# Designing a minibinder for an Arcobacteraceae TetR family regulator

The target is a TetR family transcriptional regulator from Arcobacteraceae.

Target sequence: MRKEDWMDSSLKLVSKHGVDILKIDSLCKKLKVTKGSFYHHFKSHKIFIEEILEYWYKTFTMDIIEKSKQFENNPLKQMELLNNTIYSKDLNIEIEFRAWGLRNELVLPYMEKIDKERILILRNIQDKLNPNLDEKINEEMTLLIYCKFLGTLFIQPRLSSTRNKELDDFLLNLVLSSK

Starting minibinder: MFERLRRRMRRLGADENEPLGAFARLVAKALVRRHYGPRYYRAARRFLREHPTASLRELVAFLEAQ

All structures here, and all gains, losses and neutral effects, are computational estimates rather than measurements.

## F23->I

Does F23->I favour or disfavour binding, compared with the starting binder, our first incumbent?

Result: It is predicted to disfavour binding. In the binder's second helix, F23 lies against target L76, M79, E80, L129 and L172. The smaller isoleucine loses L129 and L172, suggesting that this hydrophobic patch needs the ring's reach. Binder R8 also loses its hydrogen bond to target L129, though binder Y41 gains one to target N173.

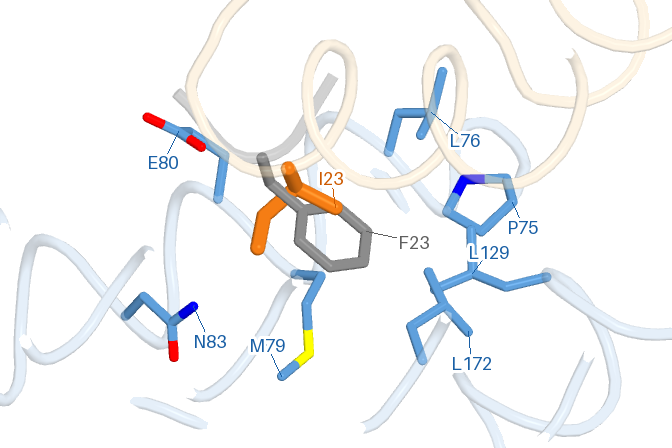
F23->I with the old side chain gray, the new one orange and target residues, including L76, L129 and L172, blue. These views use one predicted model apiece and draw its polar contacts as dashes; some don't hold up in repeat predictions, and the text doesn't count them.

## F23->L + L26->Y + R33->K

Would you expect F23->L + L26->Y + R33->K to destabilise the complex?

Result: Yes, severe destabilisation is likely, and no reliable binding mode emerges. All three sit in the second helix. Losing the F23 ring while enlarging L26, which contacts target D169 and L172, may spoil the fit, but no change is isolated.

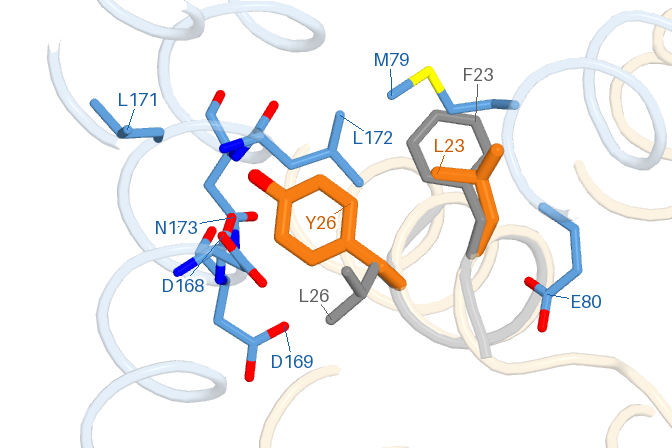
F23->L + L26->Y overlaid on the incumbent's pose, near target M79, D169 and L172.

## L26->M

Does L26->M raise, lower or preserve binding?

Result: It raises predicted binding, and this variant becomes the incumbent. Methionine keeps leucine's contacts with target D169 and L172 and adds K165 and D168. Its longer, flexible chain probably lies better along the target helix.

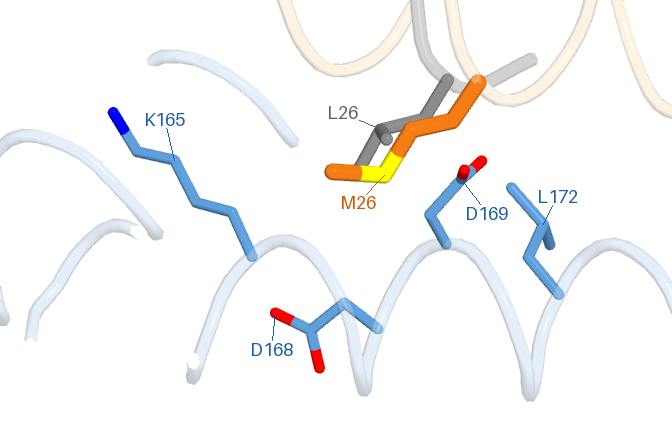
L26->M beside target K165, D168, D169 and L172.

## R11->Y + A24->M + R34->S

Would R11->Y + A24->M + R34->S hurt how this binder sticks?

Result: Yes, it is predicted to hurt badly, leaving the binder's placement uncertain. R11, in the first helix, only grazes target P131. In the second helix, methionine may crowd A24's spot against target L76, and serine is probably too short for R34's hydrogen bonds to the backbone of target L176 and S178.

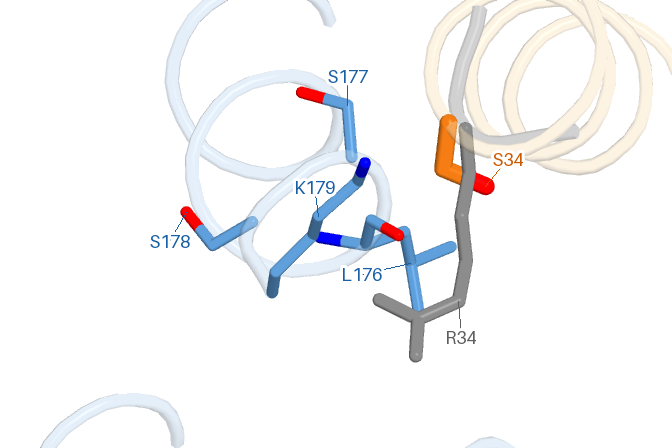
R34->S overlaid on the incumbent's pose, near target L176 through K179.

## R11->L + K29->V + Y41->W

Does R11->L + K29->V + Y41->W improve recognition of the target?

Result: No, predicted recognition worsens. Valine removes the second helix's salt bridge from K29 to target D169, a plausible cause. However, tryptophan in the third helix also only brushes target N173, where Y41 rested, and L11 makes no lasting contact.

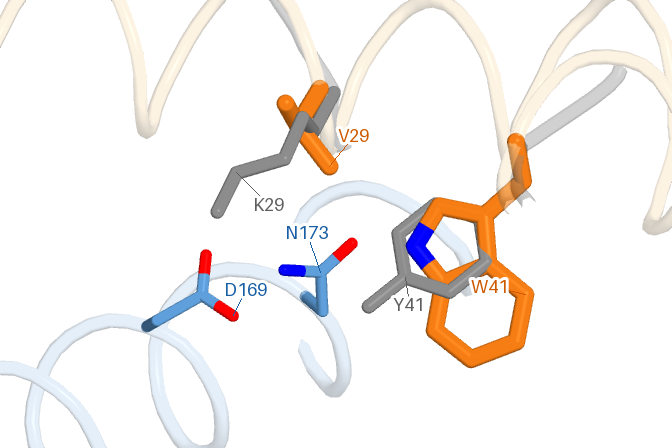
K29->V + Y41->W beside target D169 and N173.

## A14->V + F23->M + A24->T

What is the net effect of A14->V + F23->M + A24->T on binding?

Result: A large predicted loss, with no dependable model of the complex. Loop residue A14 skims target L76, which binder F23 and A24 also contact. Adding branched side chains while removing the ring may disrupt the fit around that leucine.

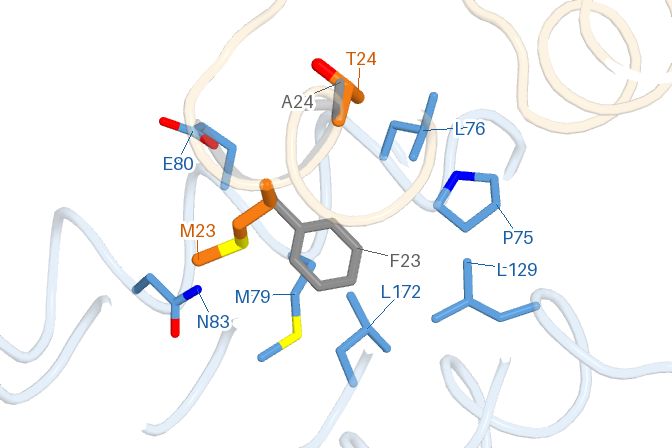
F23->M + A24->T overlaid on the incumbent's pose, near target L76, M79 and L129.

## A22->P + R33->Q + Y41->R

Is binding favoured or disfavoured by A22->P + R33->Q + Y41->R?

Result: It is favoured in the prediction, and all three changes enter the incumbent. R41 keeps tyrosine's contact with target N173, hydrogen-bonds to it and forms a salt bridge with target D169. In the loop, P22 rests against target E80, replacing alanine's backbone hydrogen bond, while Q33 retains the contact with target S177. Arginine pairing with an acid is an appealing explanation, though it is not tested alone.

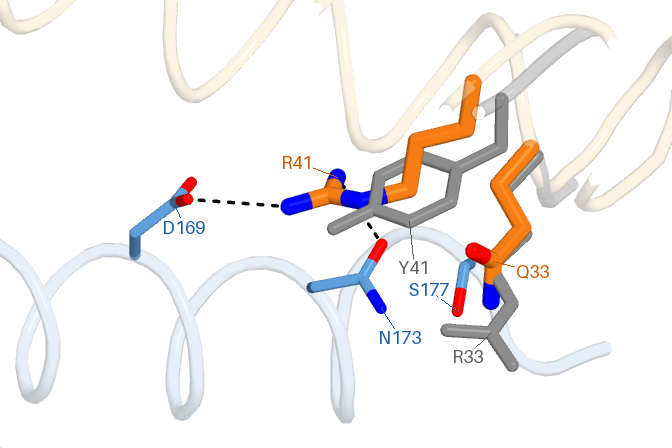
Y41->R + R33->Q beside target D169, N173 and S177.

## R34->K + R49->D + S55->T

Would you expect R34->K + R49->D + S55->T to destabilise the complex?

Result: No, stability likely stays about the same, and the incumbent remains. Lysine still touches target S177 but loses R34's hydrogen bonds to the target backbone, so those seem dispensable here. Binder positions 49 (third helix) and 55 (a loop) have no persistent target contact before or after.

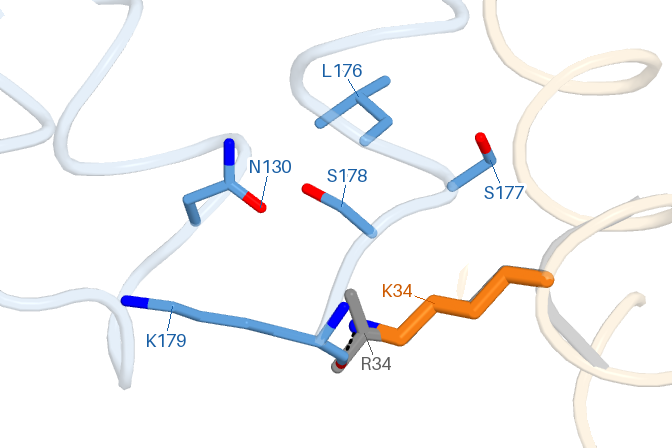
R34->K beside target L176 through K179.

## A24->V + V27->D + A30->M

Is binding raised, lowered or preserved by A24->V + V27->D + A30->M?

Result: Predicted binding falls steeply, and the binder finds no convincing position. Aspartate puts a charge where V27 meets target L76 and L176, probably a costly burial. Its second-helix neighbours also grow: A24 against target L76, and A30 against target N173 and L176.

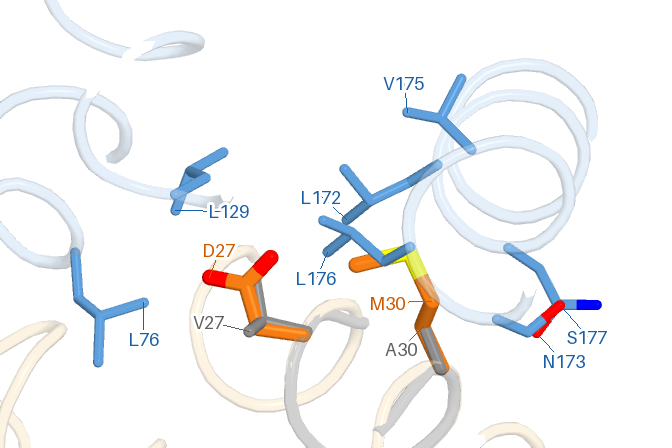
A30->M + V27->D overlaid on the incumbent's pose, near target L76, L172 and L176.

## P22->Q + M26->D + K29->Y

Would P22->Q + M26->D + K29->Y hurt the binder's grip?

Result: Yes, it is predicted to hurt greatly. Q22 restores a backbone hydrogen bond to target E80. D26 trades methionine's packing for a salt bridge with target K165, but sits near the like-charged D169, and Y29 gives up the bridge to that same residue. Together, these changes probably suit this acidic spot poorly.

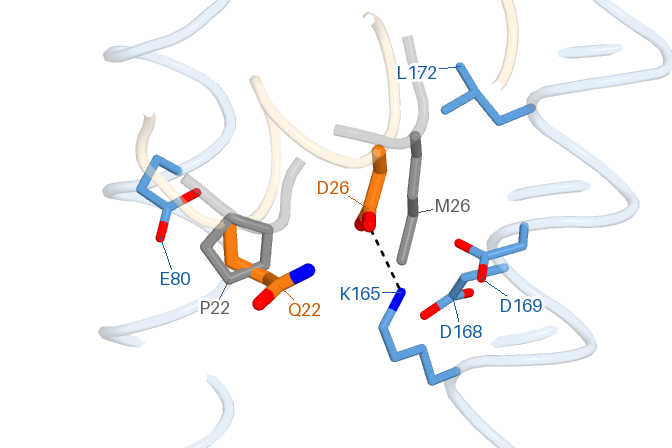
M26->D + P22->Q beside target E80, K165 and D169.

## A14->I + M26->S + Q33->E

Does A14->I + M26->S + Q33->E confer better recognition?

Result: No, predicted recognition is far worse, with no trustworthy arrangement of the pair. Serine probably cannot cover target K165, D168 and D169 as M26 does. Added bulk near target L76 (binder I14) or added charge near target S177 (binder E33) could also contribute.

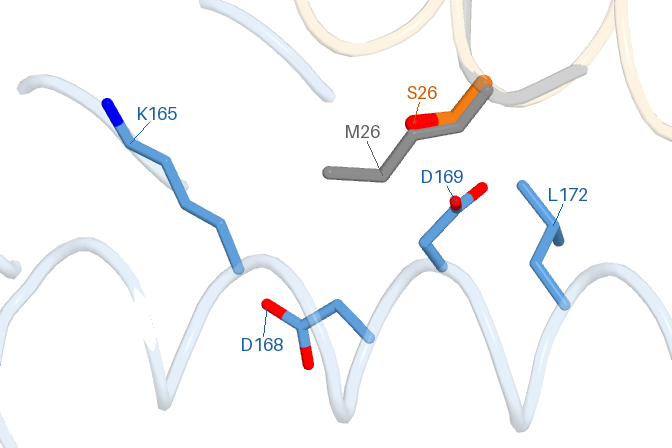
M26->S overlaid on the incumbent's pose, near target K165, D168 and D169.

## L12->K + R34->H + R41->S

What is the net effect when the incumbent takes L12->K + R34->H + R41->S?

Result: A heavy predicted loss, and the binding mode is unresolved. L12, in the first helix, nestles against target P75, L76 and L129, a nonpolar setting ill suited to lysine. Serine cannot replace R41's salt bridge, and histidine shortens the reach of position 34.

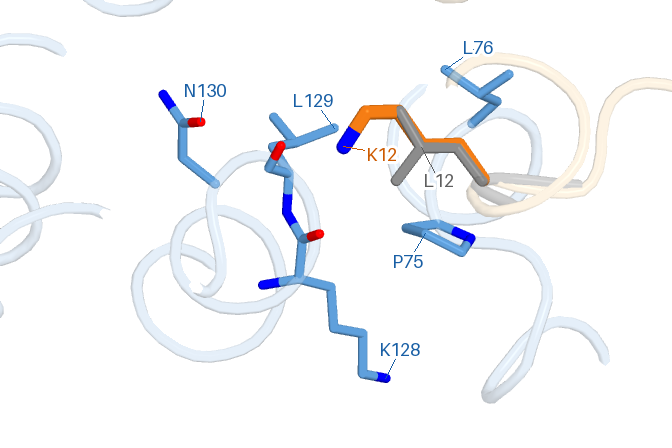
L12->K overlaid on the incumbent's pose, near target P75, L76 and L129.

## R8->K + P22->F + F23->K

Does R8->K + P22->F + F23->K favour or disfavour binding?

Result: It strongly disfavours predicted binding, and no credible complex appears. Replacing F23 with a charge on the hydrophobic patch is a likely cause. The variant also adds bulk beside target E80 and alters R8, which hydrogen-bonds from the first helix to the backbone of target L129.

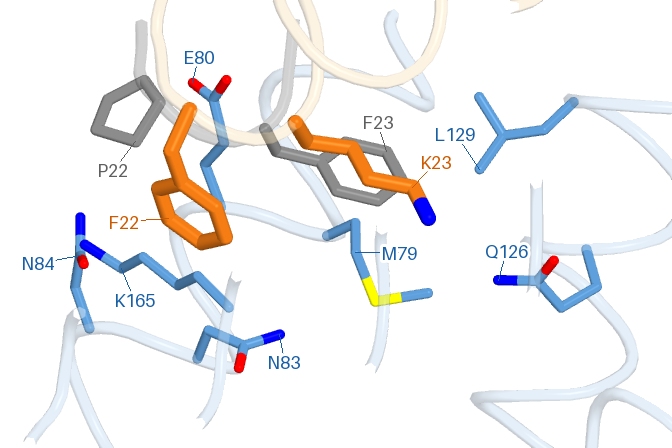
F23->K + P22->F overlaid on the incumbent's pose, near target M79, E80 and L129.

## L12->D + F23->V + K29->R

Would you expect L12->D + F23->V + K29->R to destabilise the complex?

Result: Yes, likely by a wide margin, and the binder's position is unsettled. Arginine preserves K29's charge, but L12 and F23, which both cover target L76 and L129, become acidic and small respectively. That probably strips much of the hydrophobic contact.

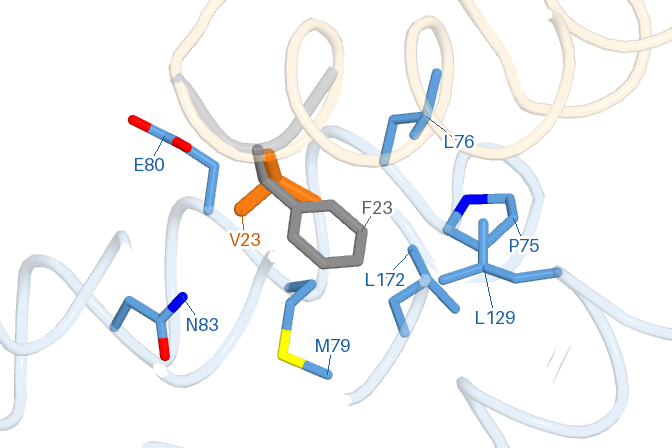
F23->V near target L76, M79, L129 and L172.

## M1->P + G21->L + R25->Q

Does M1->P + G21->L + R25->Q raise, lower or preserve binding?

Result: It raises predicted binding, making this variant the incumbent. In the loop before the second helix, L21 lies against target E80, which glycine hardly reached. That added surface may explain the gain. Binder positions 1 and 25 make no consistent target contact either way, though indirect effects remain possible.

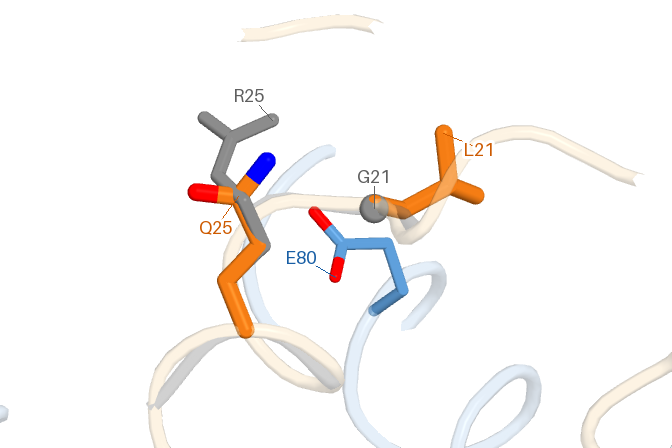
G21->L + R25->Q with target E80.

## K29->I

Would K29->I hurt how this binder sticks?

Result: Yes, it is predicted to hurt a great deal. Isoleucine loses the salt bridge to target D169 and finds no substitute, while binder M26 slips off target K165. This lone change suggests that lysine's charge and reach matter even with binder R41 available to pair with D169.

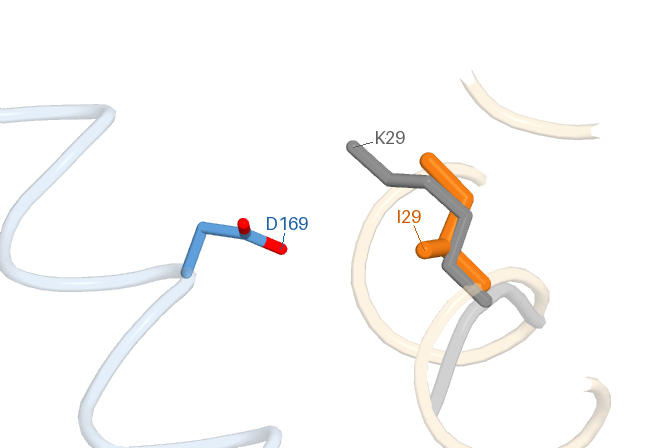
K29->I beside target D169.

## A30->W

Does A30->W improve recognition of the target?

Result: No, predicted recognition worsens sharply. Tryptophan keeps alanine's contact with target L176 and exchanges N173 for N130. Despite some new contacts nearby, binder F23, M26 and V27 lose target L172, K165 and L176 respectively. The large ring probably pushes the second helix out of its close fit.

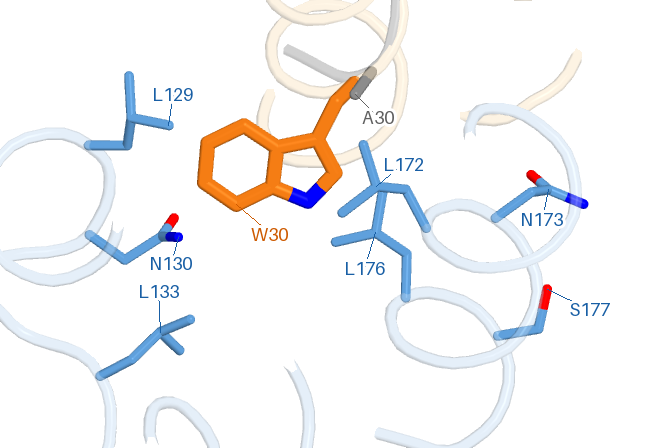
A30->W among target N130, N173 and L176.

## F23->H + A30->H + R34->Q

What net effect does F23->H + A30->H + R34->Q have on binding?

Result: A large predicted loss, without a well-defined complex. Histidine makes the ring at 23 more polar and may crowd position 30, while glutamine may miss R34's hydrogen bonds to the target backbone. Their separate effects are unknown.

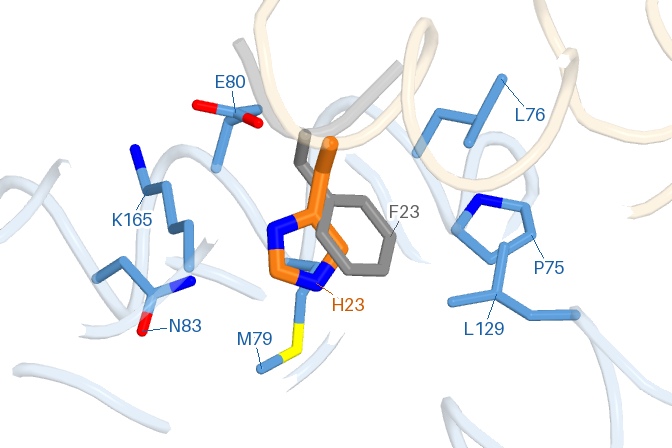
F23->H overlaid on the incumbent's pose, near target L76, M79 and L129.

## What does this target want from a binder?

The best design overall carries M1->P + G21->L + A22->P + R25->Q + L26->M + R33->Q + Y41->R. It is predicted to bind far better than the start, through a confidently modelled interface.

Final minibinder: PFERLRRRMRRLGADENEPLLPFAQMVAKALVQRHYGPRYRRAARRFLREHPTASLRELVAFLEAQ

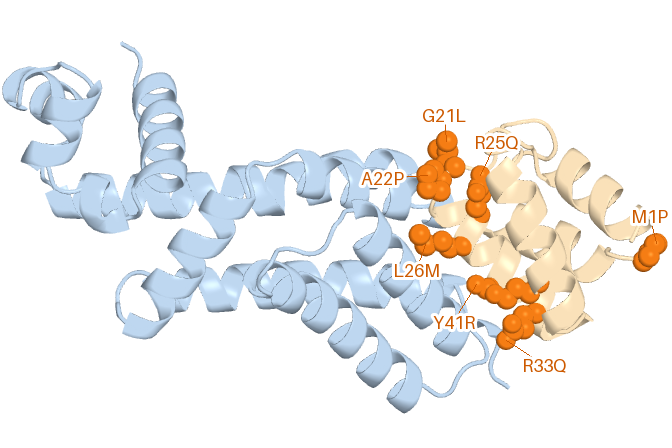
The final complex, with the target pale blue, the binder pale orange and side chains that differ from the start as orange spheres.

The predictions favour a hydrophobic centre, with binder L12, F23 and V27 covering the patch around target L76, L129, L172 and L176. Single changes support phenylalanine over isoleucine at 23, flexible methionine over leucine at 26, lysine over isoleucine at 29 facing target D169, and small alanine over tryptophan at 30.

Grouped changes give less certain support for arginine at 41 near target D169 and N173, for leucine at 21 and proline at 22 against target E80, and for keeping A24 small. Position 34 appears to tolerate lysine.

The predictions argue against charges on the hydrophobic patch, losing the F23 ring, bulk at 30, and removing positive charge or adding an acid opposite target D169.